Scientist: The target is a stress-response A/B barrel domain-containing protein from Sordariomycetes.

Target sequence: MTVTHILLVSFKASASQATIDSICKRIIAFKDTCLDPSGKPYVLATSGGINNNPEHSNKNMTHGFIIEFRNDADRVYFLDVDPAHKEFVKHIDPNNNDFLTLDFTDGAYGP

Starting minibinder: SKKEIREKIIEALVKGANEGSALAIVWLEYLLHNPKWRGAMNLSDKQEKELAKQYKKLKKEKPDEVAKFMANFKKLLQ

A model of the two together, with the target as the first chain:
């Protein structure tokens, strides 16, 4: 069952636009750079960008991203093991003010 | 806690293995022999026997892929 991983980011005011662009490009590149232990890409899709919604229900998040996985095991590998993800964390940690993650399986609304 | 995190990871891997994920099968097999993770596995004897069957079958069907997974898990999961 596919898993949708949502990442919302609030970048620090001190982060340059060049740094923000680089981090955003890293996230979008996960569909190409995230490889399983056999060397094969395993991320199904990536998309995202700067908030352009004129309504203000954003909790000060500036950017949103979607990452899609085939299953829970691939998501766990991404979060805990994947070297491209670990490298991304090194770049975002000093530059983000806050973040929020929310994951779901399409059509699963709870008990 | 780290124990709770490990247990949730194992749950996701067991689910993936039951769905036929090669990554999940090989990852679980690696973790069964890791002292840090063994206590969080909580697999029944029947589940361990089933994983052994899945792993053996996967090695026969995709030997190069299993070898790459295992070699790289040893590097990545130290």
């Amino acid at each position: 069952m596919t898993v949708t991983h949502i990442l919302l980011v609030s970048f620090k005011a001190s982060a340059s636009q060049a740094t923000i662009d680089s981090i955003c490009k890293r996230i979008i590149a996960f569909k190409d750079t995230c490889l399983d232990p056999s060397g094969k890409p395993y991320v199904l899709a990536t998309s995202g960008g700067i908030n352009n919604n004129p309504e203000h229900s954003n909790k000060n998040m500036t950017h949103g991203f979607i990452i899609e996985f085939r299953n829970d095991a691939d998501r766990v590998y991404f979060l805990d093991v994947d070297p491209a993800h670990k490298e991304f964390v090194k770049h975002i940690d000093p530059n983000n003010n806050d973040f929020l993650t929310l994951d779901f399986t399409d059509g699963a609304y709870g008990p | 806690s780290k124990k709770e995190i490990r247990e949730k990871i194992i749950e996701a891997l067991v689910k993936g293995a039951n769905e036929g994920s090669a990554l999940a099968i090989v990852w679980l097999e690696y973790l069964l022999h890791n002292p840090k993770w063994r206590g969080a596995m909580n697999l029944s004897d029947k589940q361990e026997k089933e994983l052994a069957k899945q792993y053996k079958k996967l090695k026969k069907e995709k030997p190069d892929e299993v070898a790459k997974f295992m070699a790289n898990f040893k590097k990545l999961l130290q």

Colleague: All structures and outcomes here come from computation, not experiment.

Scientist: Does the binder's F73V substitution weaken or strengthen its association with the target?

Colleague: It is predicted to weaken it greatly. F73, in the binder's fifth helix, rests against target P37 and Y77, and with valine no reliable bound arrangement emerges. The short side chain probably cannot span those two rings as phenylalanine does.

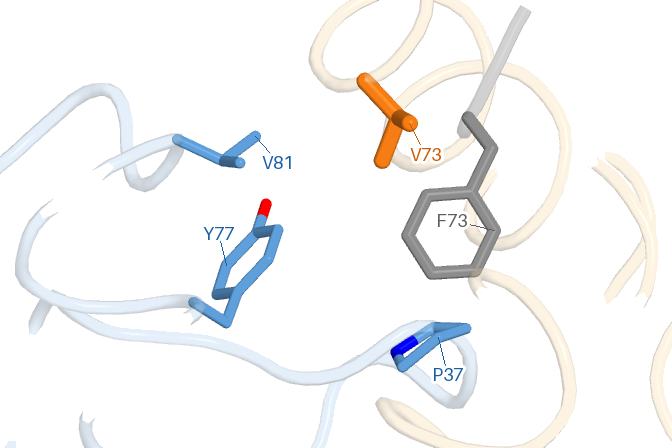
F73V near target P37, Y77 and V81, with the old side chain gray, the new one orange and target residues blue. In every panel, a dashed line is a polar contact in that particular model; some don't hold up in repeat predictions, and the text doesn't count them.

Scientist: How is the thermodynamic favorability of binding affected by K68I/N72V?

Colleague: It goes down in the prediction. In the fifth helix, binder K68 lies against target S38, while N72 touches target P37 and hydrogen-bonds to its backbone. The variant's placement is uncertain. Valine's side chain cannot make that bond, which may matter, but this trial cannot separate the two substitutions.

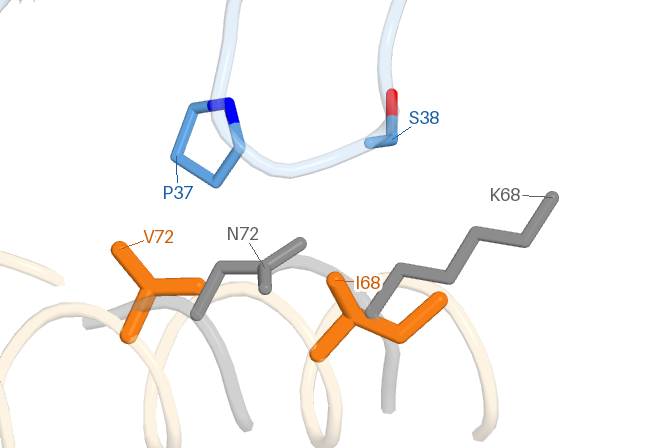
K68I/N72V beside target P37 and S38.

Scientist: True or false: relative to the incumbent, still the starting design, F69M would favor binding.

Colleague: True, as modelled, and it becomes the incumbent. Binder F69, also in the fifth helix, contacts target D36, P37 and S38. Methionine keeps P37 and S38, and binder L23 gains contact with target D74. A flexible chain may fit this target loop better than a rigid ring.

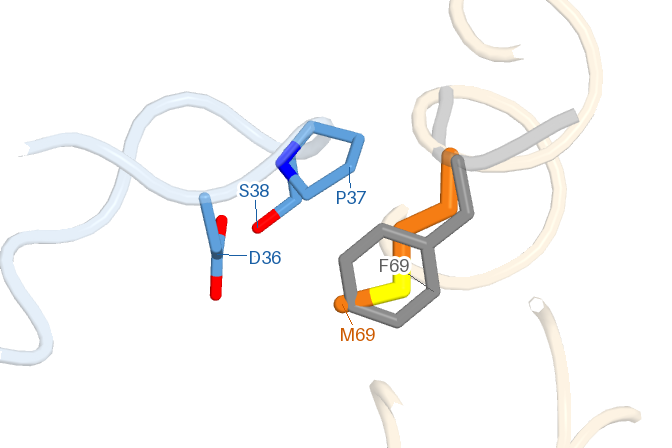
F69M beside target D36, P37 and S38.

Scientist: Predict the consequence of N72Y for target engagement.

Colleague: Probably much weaker engagement. The amide that bonds to the backbone of target P37 is gone, and the binder cannot be placed with confidence. Tyrosine is likely too large to reproduce that close polar contact.

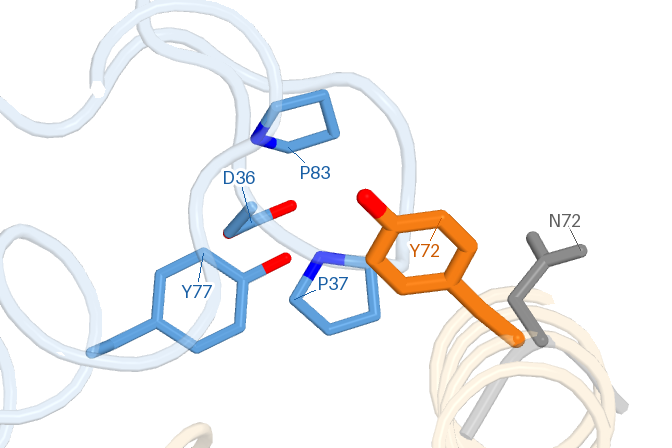
N72Y overlaid on the earlier design's pose, with target D36, P37, Y77 and P83.

Scientist: If we introduced E19Q, should we expect the binder to improve?

Colleague: No, expect no meaningful change. E19, in the binder's first helix, only grazes target M1 and N71, as does glutamine. Its charge seems to matter little, and the incumbent stays.

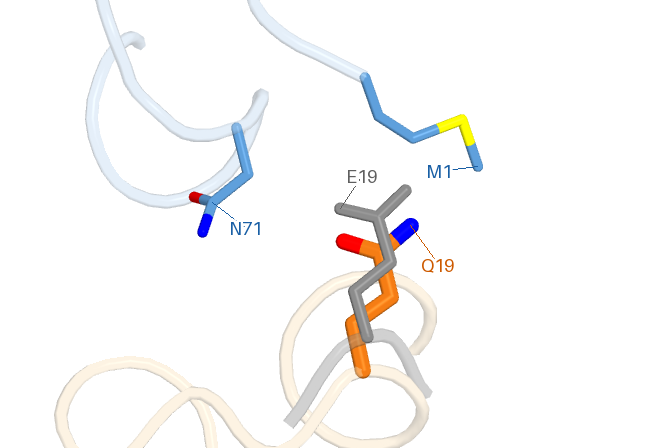
E19Q near target M1 and N71.

Scientist: Does E19T weaken or strengthen the association?

Colleague: It does neither, by prediction, so E19 remains. The shorter threonine makes no lasting contact with the target, suggesting that those glancing touches are dispensable.

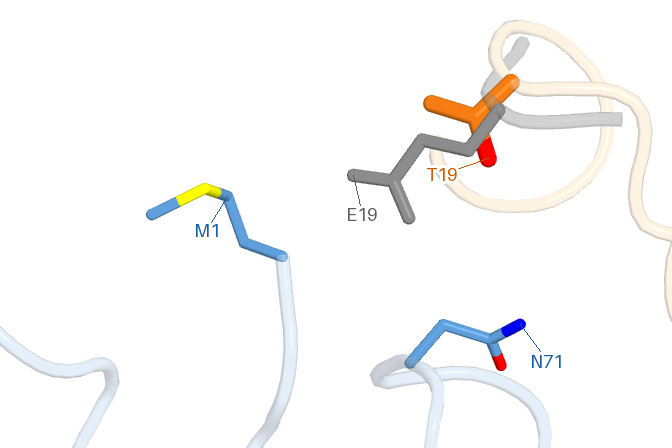
E19T near target M1 and N71.

Scientist: How does L32K/E50K affect the favorability of binding?

Colleague: Computed favorability goes up, and both substitutions join F69M in the incumbent. These positions, in the binder's second and fourth helices, have no sustained target contact before or after. Elsewhere, binder K68 gains a hydrogen bond to the backbone of target S38. Added positive charge might suit the aspartate-rich site, but neither lysine can be credited individually.

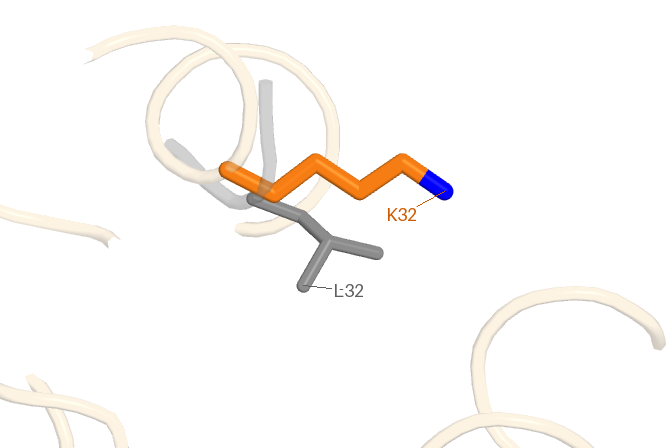
L32K, with no target residue close enough to be drawn.

Scientist: True or false: relative to the incumbent, L77Q would favor binding.

Colleague: False; it is predicted to disfavor binding. L77, near the end of the binder's fifth helix, sits against target V81, which glutamine scarcely reaches. A polar amide is presumably a poor partner for that hydrophobic side chain.

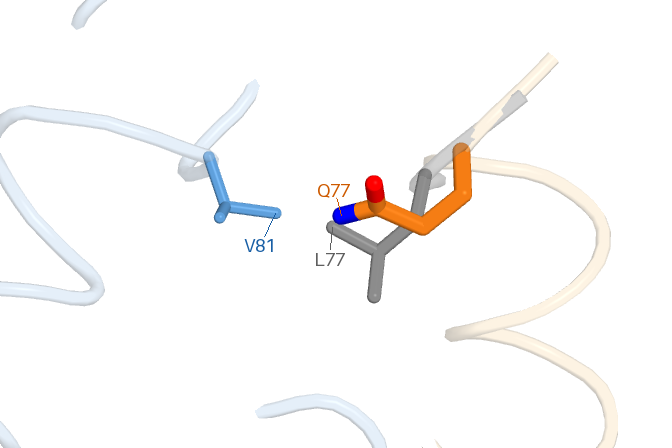
L77Q beside target V81.

Scientist: What would S21T do to target engagement?

Colleague: It is expected to weaken it greatly. S21, in a binder loop, just brushes target N71 and A73, yet the threonine variant has no dependable docking. Such light contacts do not explain the loss. Perhaps the loop cannot accommodate an extra methyl group.

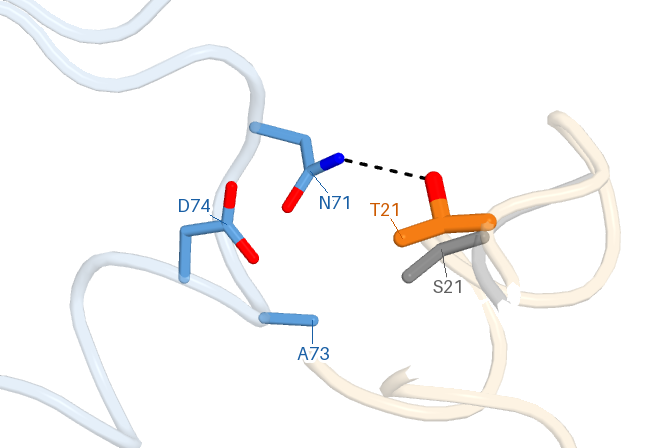
S21T near target N71, A73 and D74.

Scientist: Should we expect improvement from S21R/L77I?

Colleague: No, expect a steep decline. Arginine adds bulk beside target N71 and A73, isoleucine changes the branching against target V81, and the complex becomes uncertain. Crowding at binder position 21 would agree with S21T, though L77I may contribute.

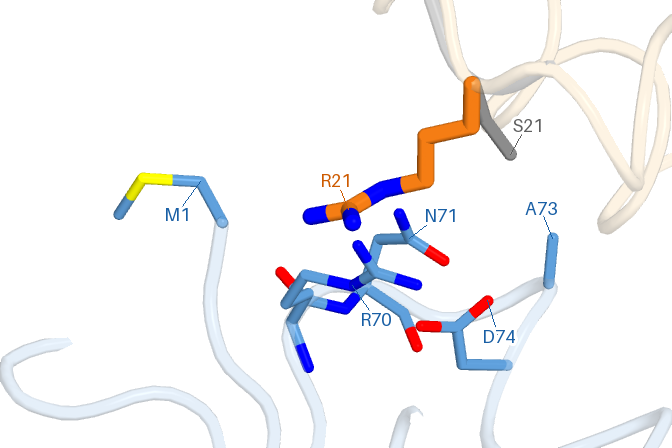
S21R overlaid on the earlier design's pose, with target M1, R70, N71, A73 and D74.

Scientist: Does I9K weaken or strengthen the association?

Colleague: Neither, in the model. I9, in the binder's first helix, contacts target V76. Lysine keeps that contact and also reaches target D80, forming a salt bridge. The cost of stripping water from those charges may cancel the gain. I9 stays.

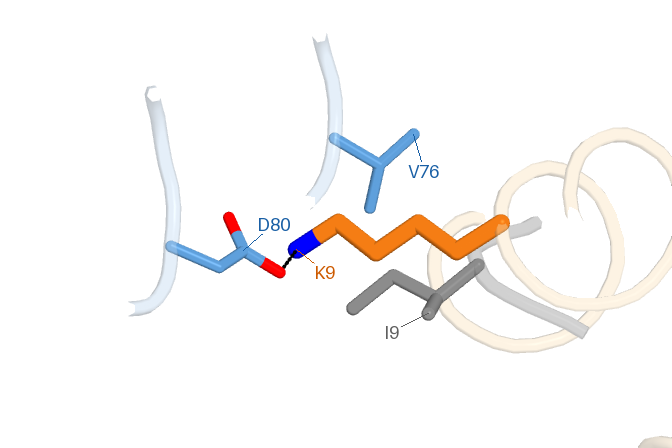
I9K beside target V76 and D80.

Scientist: How is the favorability of binding affected by L23G?

Colleague: It is predicted to fall sharply. From the binder's second helix, L23 nestles among target P37, D74 and Y77, linking the target's loop and helix. With glycine, no convincing complex appears. Removing the side chain probably leaves a cavity and may loosen the binder's helix.

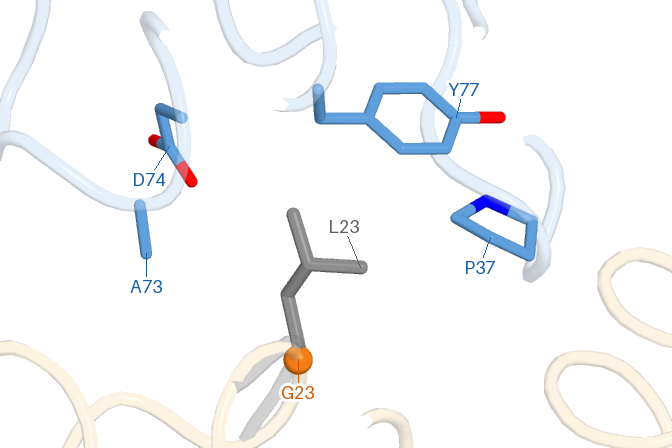
L23G overlaid on the earlier design's pose, with target P37, A73, D74 and Y77.

Scientist: True or false: A12L/E19N would favor binding over the incumbent.

Colleague: False; modelled binding is weaker. In the first helix, binder A12 touches target D72, and leucine reaches target V76 as well. Binder N19 loses glutamate's faint contacts. Since position 19 tolerates glutamine and threonine, leucine's bulk is the likelier cause, although it is not tested alone.

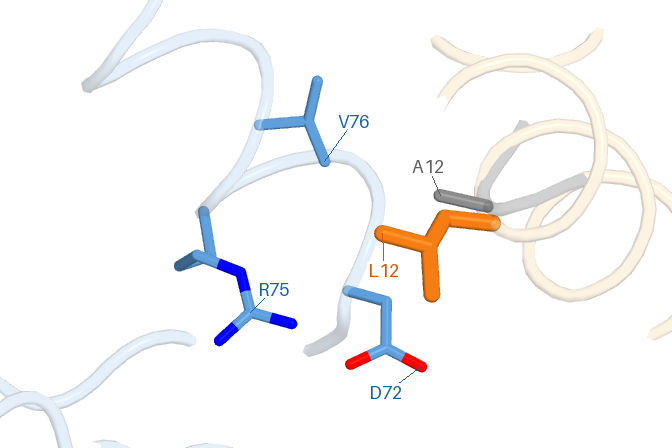
A12L near target D72, R75 and V76.

Scientist: Predict the consequence of L77F for engagement.

Colleague: Probably weaker engagement. Phenylalanine meets target V81 just as leucine does, so the contacts alone give no explanation. Together with L77Q, this suggests that shape matters here as well as hydrophobicity.

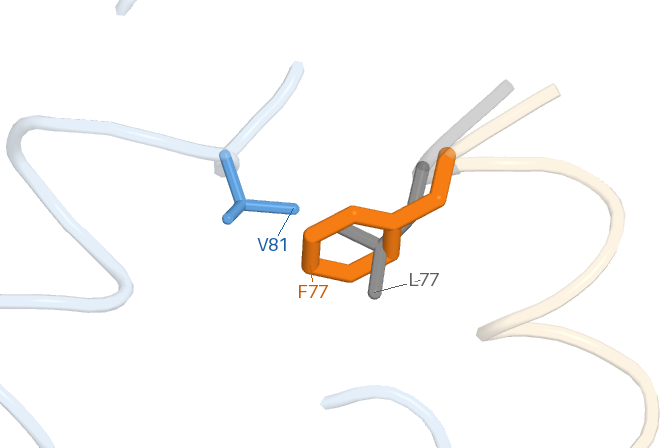
L77F beside target V81.

Scientist: If we introduced A12N/W27Y, should the binder improve?

Colleague: No, expect a large decline. W27, in the binder's second helix, covers target V76, Y77 and V81, whereas tyrosine retains only V81. Binder position 12 shifts from target D72 to V76, and binder E65 loses its contact with target S38. Losing tryptophan's broad ring is a plausible cause, but asparagine may share responsibility.

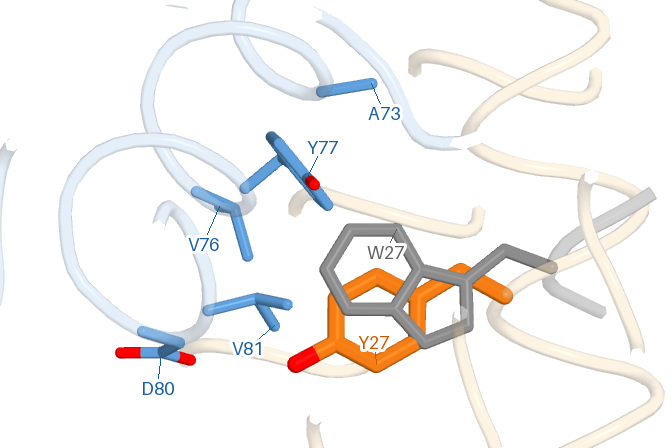
W27Y near target A73, V76, Y77, D80 and V81.

Scientist: Does I5K weaken or strengthen the association?

Colleague: It strengthens the predicted association and is kept. Neither residue at this position in the binder's first helix holds a contact with the target, so the reason is unclear. Longer-range attraction to the acidic site is one possibility.

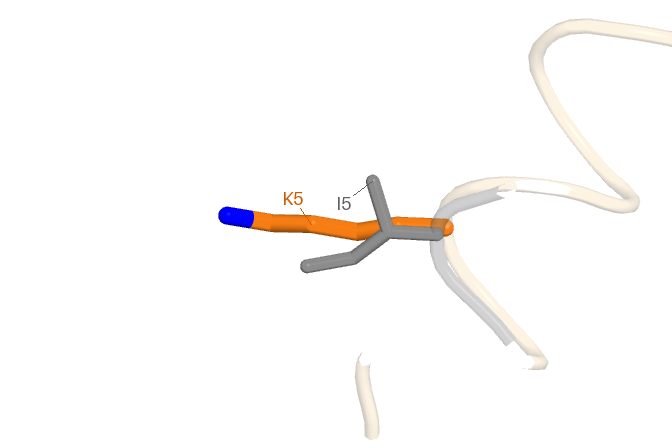
I5K, with no target residue close enough to be drawn.

Scientist: Which design is best overall?

Colleague: The one carrying I5K/L32K/E50K/F69M. It is predicted to bind far better than the start, with a confidently modelled interface.

Its sequence: SKKEKREKIIEALVKGANEGSALAIVWLEYLKHNPKWRGAMNLSDKQEKKLAKQYKKLKKEKPDEVAKMMANFKKLLQ

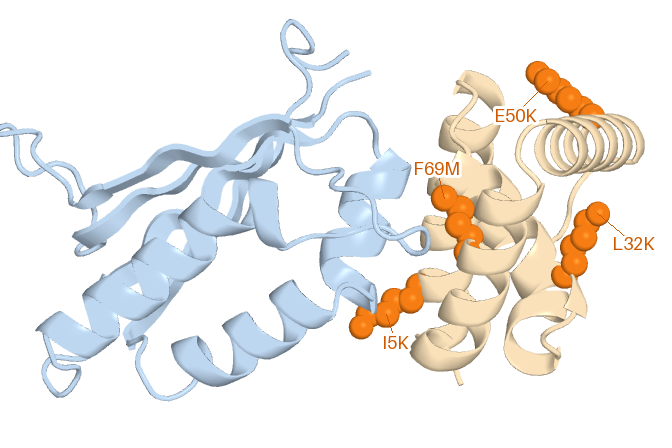
The whole final complex, target pale blue and binder pale orange, with the I5K/L32K/E50K/F69M side chains as orange spheres.

Scientist: What does this target want from a binder?

Colleague: The predictions favor hydrophobic cover for target P37, V76, Y77 and V81, supplied by binder leucines at 23 and 77 and large aromatics at 27 and 73. Binder I9, L13 and L76 extend that surface, and K15 forms a salt bridge with target D72.

Along the target's loop, they favor a flexible methionine at binder position 69 and hydrogen-bond donors, N72 and K68, for the backbone of target P37 and S38, while binder E65 pairs with target K40. Away from the interface, they favor lysine at binder position 5, and at 32 and 50 as a pair. Position 19 is tolerant, and 9 accepts lysine without benefit.

They argue against shrinking binder L23 or F73, enlarging S21, replacing N72 with tyrosine, or putting glutamine or phenylalanine at 77. Keeping A12, W27 and K68 also looks prudent, though that evidence comes only from paired substitutions.